The target is an NYN domain-containing protein: MMDNFSEFKFYRAFGSPISNGIHENLFIDGTRKPTHMPLDVHHIIDDWFMSKFNIKPRSSTVFVGTQLKSVESYAQSKGAVIKRICFPIGSKYIYSSKIHDLYSDYKLLIMSDGYADTRNIIPLLEESNYQITNHPELIPPDFLGEIMVYCNSFYLEDL

The starting design is a 65-residue minibinder: MSQSTSMREYAARRKMRDHLINAKYRPENREKYINGFLETLEAYAKEFGEDEAARIAKQLIDMVQ

Predicted complex (target, then binder):
Amino acid sequence: MMDNFSEFKFYRAFGSPISNGIHENLFIDGTRKPTHMPLDVHHIIDDWFMSKFNIKPRSSTVFVGTQLKSVESYAQSKGAVIKRICFPIGSKYIYSSKIHDLYSDYKLLIMSDGYADTRNIIPLLEESNYQITNHPELIPPDFLGEIMVYCNSFYLEDL
Amino acid sequence: MSQSTSMREYAARRKMRDHLINAKYRPENREKYINGFLETLEAYAKEFGEDEAARIAKQLIDMVQ
């Protein structure tokens, strides 16, 4: 292996079967688009993260959990799988001590007219206590929230 | 401006969602968490209106399923 991978493993659900071994992060250059979140909200969030951490995590990171139970809800489609995943040494991990699922908290901003009050997105993020580390061993193993990993590649294995 | 009002609404909705999540995943304490949800919903209705409370309760139940 050209890169040294961290021994600290996380979990990620995939919508369909995927091979074990090394995969490139195809979104490292910021090309991932949202499936459910409005595009303007997606950009507001990523711009905030860019200003704070120099990373656009919704566009460019791999989302993982510390425990199997924290990702099981994402493996609901036919053919979905959950894998153990780890990342190269030097990858950056972003997570919030207060927000476990940012999309879920964003939905709490939705008003009776069906639209989120976007003026509250930045205040929500400012109160979230997001952190960044390149030391995955520092993330509490009982943390149940999403972790956004900025990485060039990742390694998958069966549970 | 409704920024602080909107953030108070968000905080109350988050508390209600968290009670429902705990009721789902901690069945040994389900009654405690359901009561906490109902108390928070009642306070929400007094501050933000019964129609908005009904809408939010339905939305939160759907989100937690």
């Amino acid at each position: 292996m050209m890169d040294n991978f961290s021994e600290f493993k996380f979990y990620r659900a995939f919508g369909s079967p995927i091979s074990n071994g090394i995969h490139e992060n195809l979104f490292i250059d910021g090309t991932r688009k949202p499936t459910h979140m409005p595009l303007d909200v997606h950009h507001i969030i990523d711009d905030w993260f860019m200003s704070k951490f120099n990373i656009k995590p919704r566009s460019s990171t791999v989302f993982v959990g510390t425990q199997l139970k924290s990702v099981e809800s994402y493996a609901q489609s036919k053919g979905a799988v959950i894998k153990r995943i780890c990342f190269p040494i030097g990858s950056k991990y972003i997570y919030s001590s207060k927000i476990h699922d940012l999309y879920s908290d964003y939905k709490l901003l939705i008003m009776s007219d069906g639209y989120a009050d976007t003026r509250n997105i930045i205040p929500l993020l400012e109160e979230s206590n997001y952190q960044i580390t390149n030391h995955p061993e520092l993330i509490p193993p009982d943390f149940l929230g999403e972790i956004m990993v900025y990485c060039n590649s990742f390694y998958l294995e069966d549970l | 401006m409704s920024q602080s009002t909107s953030m108070r609404e968000y905080a109350a909705r988050r508390k209600m969602r968290d009670h429902l999540i705990n009721a789902k995943y901690r069945p040994e304490n389900r009654e405690k968490y359901i009561n906490g949800f109902l108390e928070t919903l009642e306070a929400y209705a007094k501050e933000f209106g019964e129609d908005e409370a009904a809408r939010i309760a339905k939305q939160l139940i759907d989100m937690v399923q």

The site centers on the target helix carrying S104, D105, K107, L108 and L109, with loops on either side and a further helical patch at P123, L124 and E127. The binder faces it with M7, Y10, R13, R14 and R17 on helix 1, and R55 and M63 on helix 3. Every residue numbered above 65 here is the target's, and the rest are the binder's. All structures and binding effects are computed, and none has been tested experimentally.

The first candidate carries R17H on helix 1, where the arginine hydrogen-bonds to target S104, forms a salt bridge with D105 and lies against L108. Introducing R17H raises predicted affinity, and this candidate becomes the incumbent. The histidine only grazes S104 and L108, but binder D18 and I21 now reach target H100. The gain may come from how the helix settles around a shorter side chain.

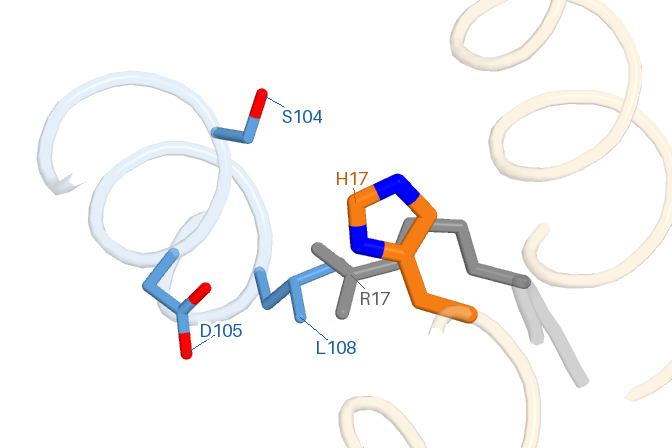
R17H, with the old side chain in gray, the new one in orange, and target S104, D105 and L108 in blue. Each close-up shows one of several predicted models, with close polar atoms joined by dashes; the description keeps to bonds found in a majority of the models.

On helix 3, M63V replaces a methionine resting against target S104, K107 and L108. The change seems to hurt modeled binding, so M63 stays. Valine loses L108 and scarcely meets the others, probably because it is too short to span this surface.

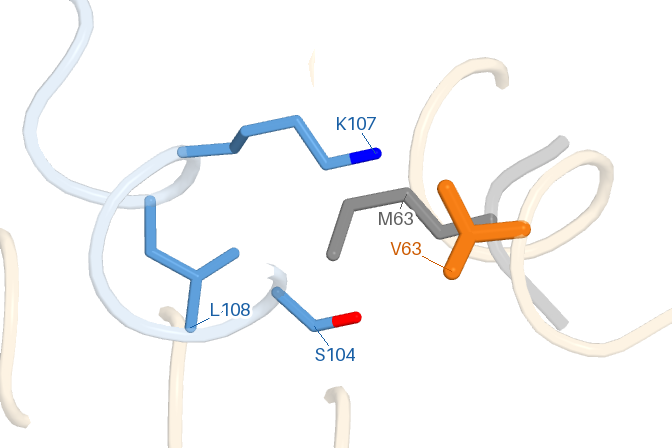
M63V beside target S104, K107 and L108.

S6V alters a serine early in helix 1 that just brushes target N120. The predicted call is enhanced binding, and V6 is carried forward. Valine settles against target M111, and binder Q3 gains a hydrogen bond to N120. These additions plausibly outweigh the hydrogen bonds that binder R55 and Q59 lose to the target backbone.

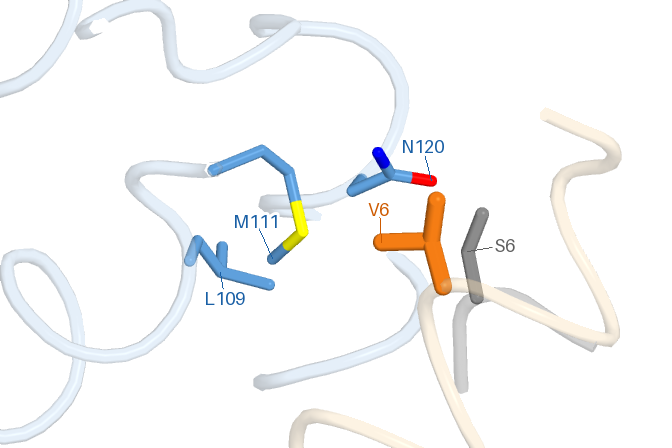
S6V with target L109, M111 and N120.

The next candidate combines A11R and D18T on helix 1 with L60I on helix 3. In the incumbent, A11 has no steady partner, D18 hydrogen-bonds to target H100, and L60 skims L108. The candidate is predicted to be the stronger binder and takes over. R11 forms a salt bridge with target E127 and I60 fits against L108 and M111, while T18 gives up the H100 bond. Either the charge pair or the nonpolar packing could account for the gain.

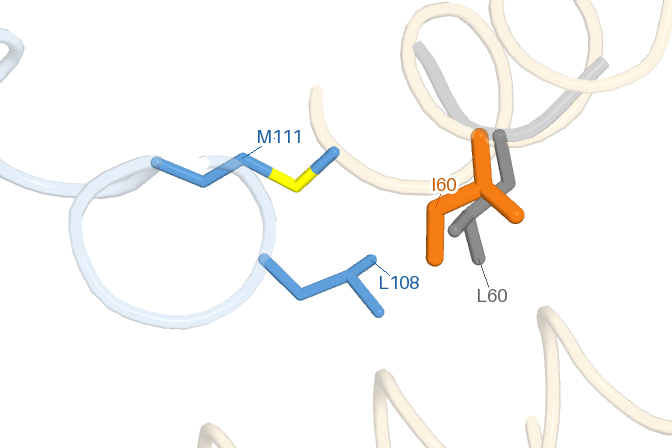
L60I with target L108 and M111.

R14V removes a helix 1 arginine that pairs with target E127 and lies against K98 despite their like charges. The expected effect on affinity is severely detrimental, and R14 stays. The candidate has no reliable bound arrangement to inspect, though valine's lack of both reach and charge is a possible cause.

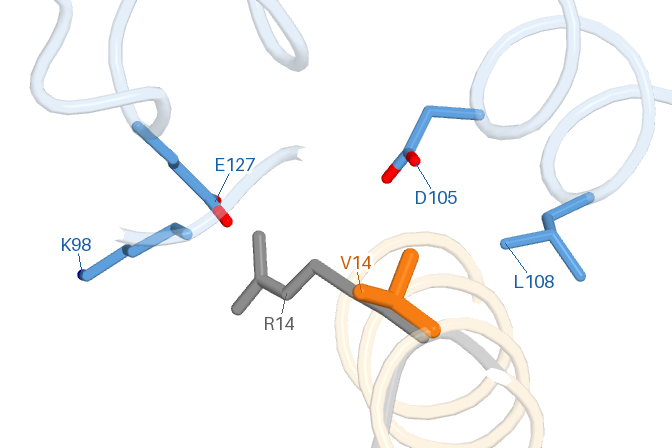
R14V laid onto the incumbent's pose, with target K98, D105, L108 and E127.

M7I, R13L and R55Y come together. Binder M7 touches target N120 and P123, and R55 hydrogen-bonds to the M111 backbone. R13 lies along L108 and M111 while bonding to S112 and the backbone of L108 and L109. In the model, the set renders the binder less sticky, and it is dropped. I7 retains P123, L13 packs without hydrogen bonds, and Y55 finds no lasting contact. Lost polar contacts are a likely cost, but no single substitution can be blamed.

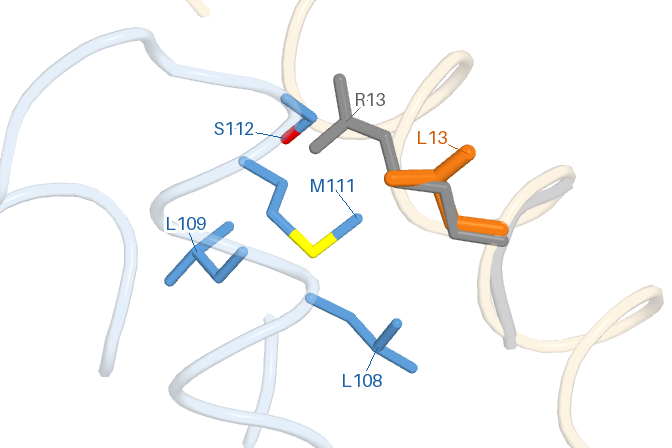
R13L with target L108, L109, M111 and S112.

Another candidate changes the same arginines through R13K and R55V, and adds E9D at a helix 1 glutamate that grazes target S112. Introducing them keeps predicted affinity about level, and the incumbent stands. D9 remains marginal, V55 makes no steady contact, and K13 keeps the packing and the S112 bond but not the backbone bonds. This suggests that lysine can serve at 13 and that R55 contributes little.

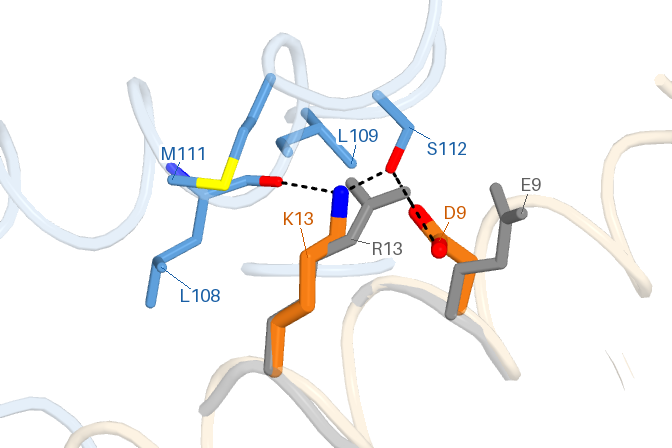
R13K and E9D with target L108, L109, M111 and S112.

Y10A trims a helix 1 tyrosine that hydrogen-bonds to target D105 and nestles among D105, L108, L109 and L124. The change seems to hurt computed binding badly and is not kept. No dependable pose emerges, presumably because a methyl group cannot fill the largely leucine-lined space that the ring occupies.

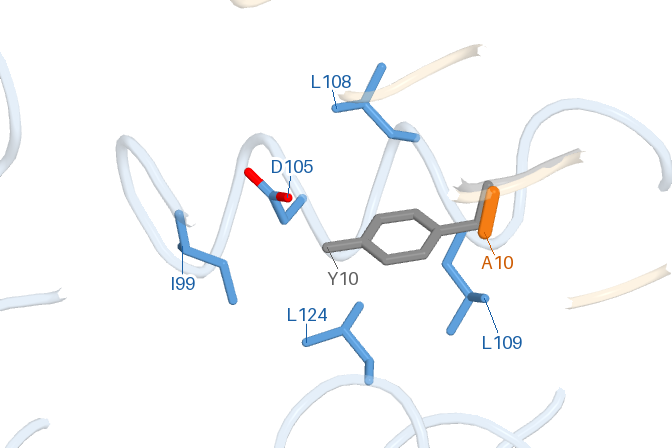
Y10A laid onto the incumbent's pose, with target I99, D105, L108, L109 and L124.

V6F, R14D and R55L alter binder residues that contact, respectively, target N120, the K98 and E127 side chains, and the M111 backbone. The prediction is greatly reduced binding, so the incumbent holds. The binder cannot be placed with confidence. Aspartate near E127 could be repelled and phenylalanine could crowd position 6, but these effects cannot be separated.

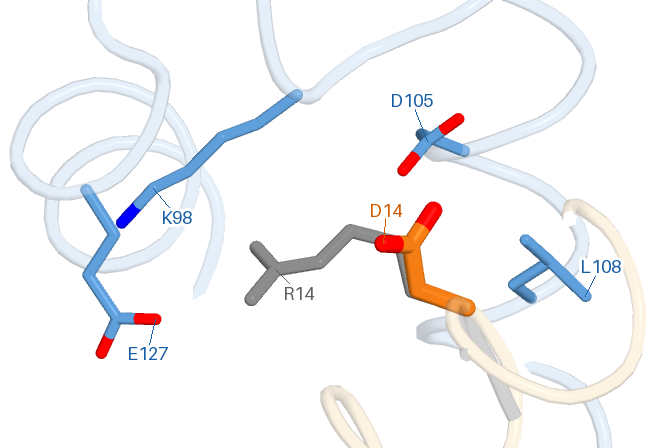
R14D laid onto the incumbent's pose, with target K98, D105, L108 and E127.

R13Y is joined by E52Q and M63F on helix 3. Binder R13 bonds to target L108, L109 and S112, E52 also bonds to S112, and M63 covers S104, K107 and L108. Built from the incumbent, this candidate is the weaker binder in the model and is set aside. Y13 packs without arginine's hydrogen bonds, Q52 lets go of S112, and F63 trades S104 for M111. Aromatic bulk may be a poor exchange for polar contacts, though no substitution is isolated.

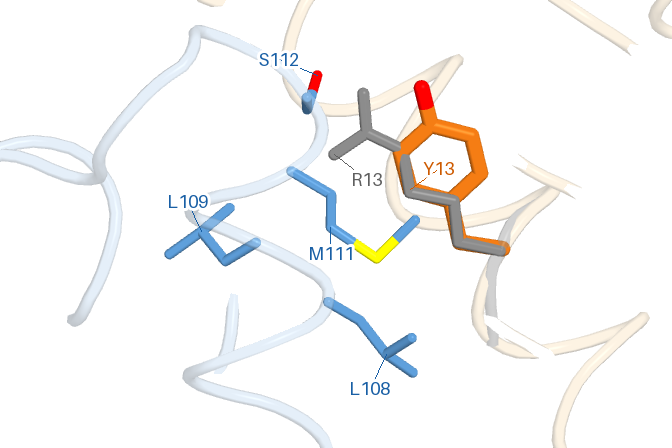
R13Y with target L108, L109, M111 and S112.

Q59R lengthens a helix 3 side chain that leans on target M111. No appreciable effect on affinity is expected, and Q59 remains. Arginine keeps the contact and adds a hydrogen bond to the M111 backbone, which perhaps only repays the cost of stripping water from a charged group.

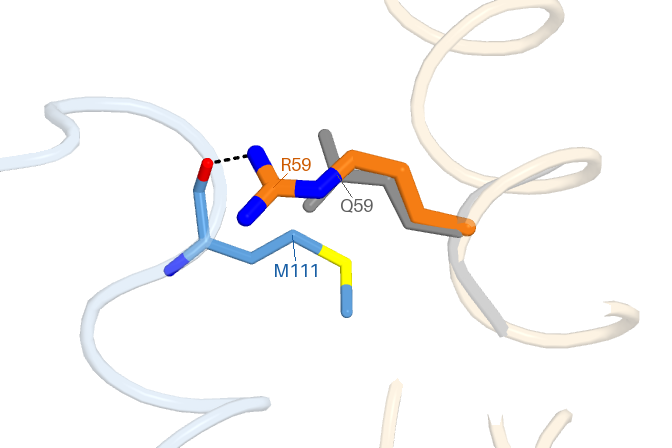
Q59R beside target M111.

R14W puts a large aromatic ring in place of the arginine that meets target K98 and E127. It renders the modeled binder far less sticky and is discarded. No trustworthy pose results. Since tryptophan fares as poorly as valine, size alone is unlikely to be what this position needs.

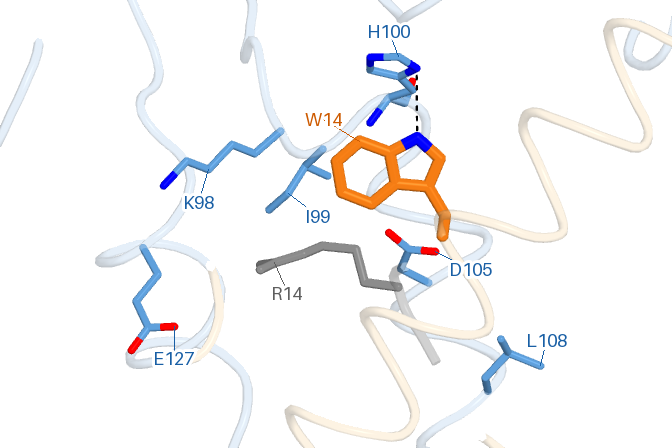
R14W laid onto the incumbent's pose, with target K98, I99, H100, D105, L108 and E127.

Y10F removes only the hydroxyl that binder Y10 offers to target D105. Introducing it lowers predicted affinity, so tyrosine stays. The ring still sits among D105, L108, L109 and L124, but the hydrogen bond is gone, and binder R14 shifts from K98 to D105. The penalty is milder than with alanine, suggesting that ring and hydroxyl each contribute.

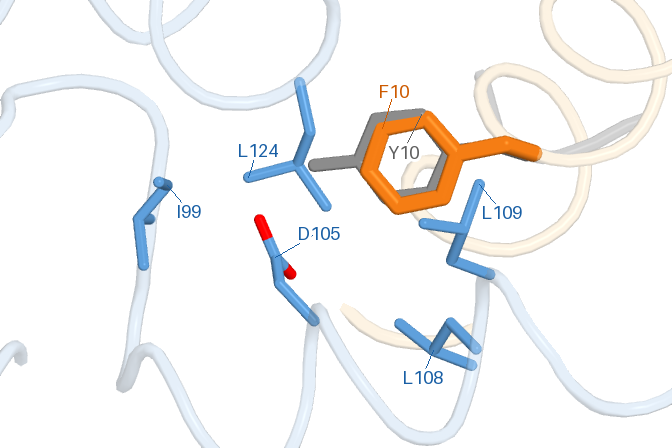
Y10F with target I99, D105, L108, L109 and L124.

H17Q and H19Y on helix 1 accompany R26Y in the following loop. Binder H17 touches target H100 and L108, and H19 has no steady contact. R26 rests on L144 and holds D142 through a salt bridge and a backbone hydrogen bond. The combination seems to hurt predicted binding greatly and is not adopted. Q17 loses H100, Y19 stays clear of the target, and Y26 keeps all but the salt bridge. These modest changes do not readily explain so large a drop.

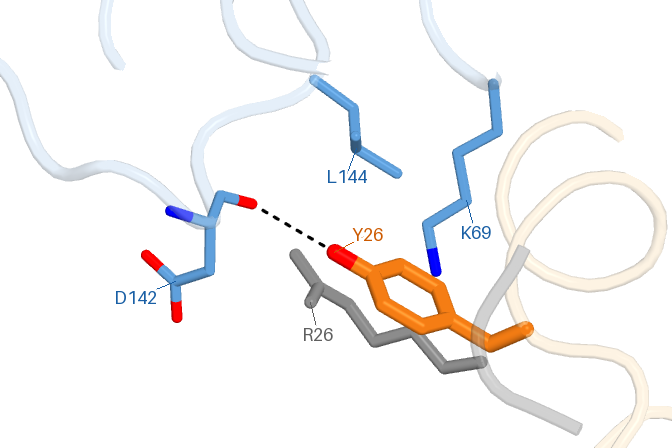
R26Y with target K69, D142 and L144.

E9M replaces the helix 1 glutamate at the fringe of target S112. The predicted call is stronger binding, making this the new incumbent. M9 lies against target M111, and binder M1 and V6 join it there. R13 gains a bond to the I110 backbone, while it and E52 lose their bonds to S112. A nonpolar cluster around M111 appears to be worth more than the polar contacts it displaces.

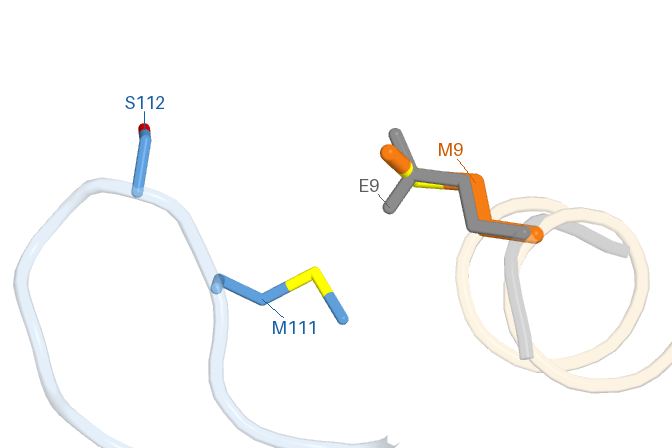
E9M with target M111 and S112.

R26L changes only the loop arginine that engages target D142 and L144. The candidate is predicted to bind about as strongly as the incumbent, which keeps its place. Leucine retains L144 and gives up D142, so the salt bridge looks dispensable. Its loss is therefore an unlikely explanation for the earlier result with H17Q, H19Y and R26Y.

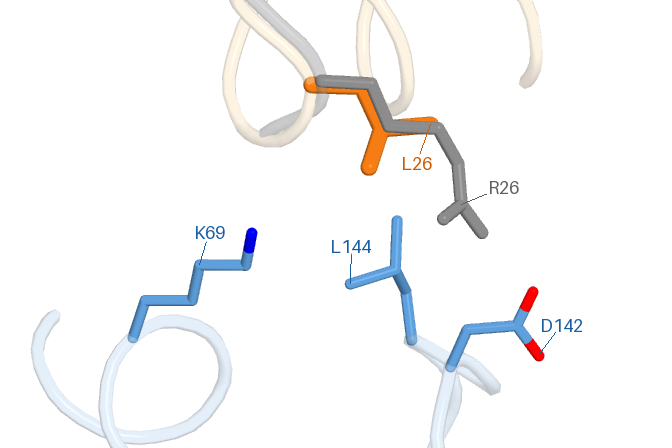
R26L with target K69, D142 and L144.

M7S, Y10F and R11A all fall on helix 1, where M7 touches target P123, Y10 bonds to D105 amid the leucines, and R11 pairs with E127. The computed effect on affinity is detrimental, and none is kept. S7 hydrogen-bonds to E127 as A11 loses it, and F10 leaves D105 while reaching M111 and N120. Y10F carries a penalty by itself, so the share of the other substitutions is unclear.

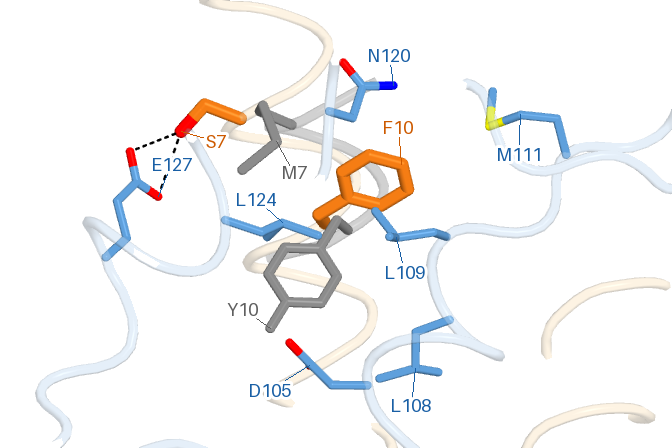
Y10F and M7S with target D105, L108, L109, M111, N120, L124 and E127.

R14Y, R26E and R55K replace arginines that now contact target K98, the D142 and L144 loop, and S112, respectively. In the model they leave the binder much less sticky, and the incumbent is unchanged. There is no reliable pose. Glutamate near D142 may be unfavorable, but the other results at position 14 suggest that losing R14 could suffice.

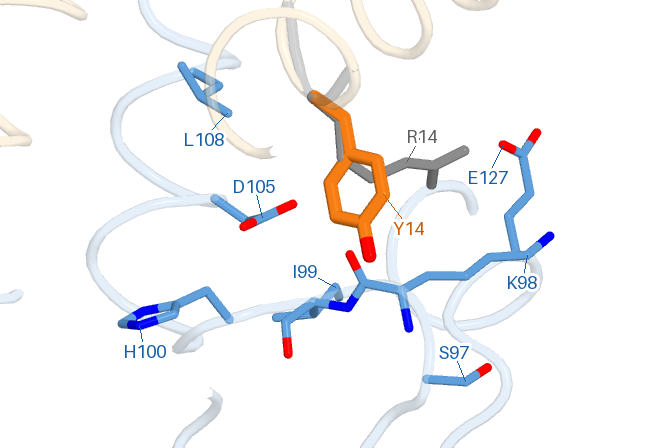
R14Y laid onto the incumbent's pose, with target S97, K98, I99, H100, D105, L108 and E127.

R14L puts leucine where the arginine lies against target K98. Introducing it sharply lowers predicted affinity, and R14 is retained. Again the binder finds no convincing placement. In this incumbent R14 has no salt bridge to E127, so its contacts do not explain the sensitivity. A long, positive side chain may suit the broader acidic surroundings of D105 and E127.

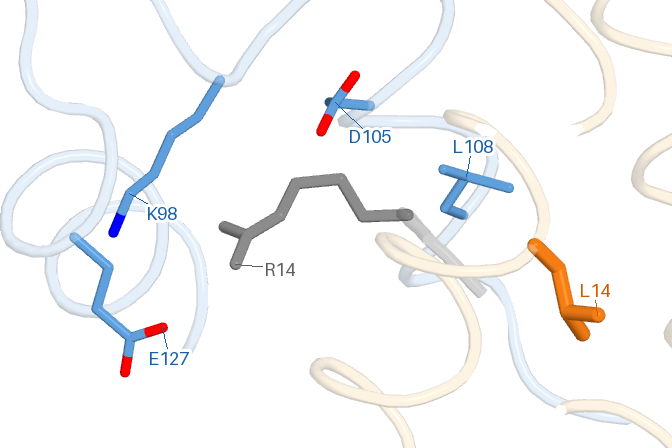
R14L laid onto the incumbent's pose, with target K98, D105, L108 and E127.

The best design overall carries S6V, E9M, A11R, R17H, D18T and L60I. It is predicted to bind far better than the start, with a confidently modeled interface.

Its sequence is: MSQSTVMRMYRARRKMHTHLINAKYRPENREKYINGFLETLEAYAKEFGEDEAARIAKQIIDMVQ

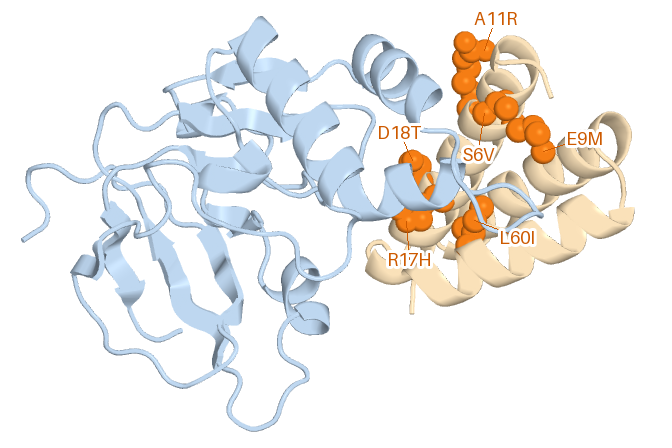
The whole final complex, with the target in pale blue, the binder in pale orange, and side chains that differ from the start as orange spheres.

The predictions favor a binder anchored by Y10 and R14 on helix 1. Position 10 wants a ring against target L108, L109 and L124 and a hydroxyl for D105, while position 14 accepts none of the replacements tried. Nonpolar side chains at 6 and 9 suit target M111, histidine is preferred to arginine at 17, and methionine is preferred to valine at 63. On the evidence of combined substitutions only, position 13 favors a long, positive hydrogen-bond donor, and R11 facing target E127 and I60 facing L108 are worth keeping.

The models argue against replacing R14, removing the ring or hydroxyl of Y10, or shortening M63, and they counsel caution with leucine or tyrosine at 13. Binder positions 26, 55 and 59 look more forgiving, since a polar contact can be gained or lost there with little change in predicted affinity.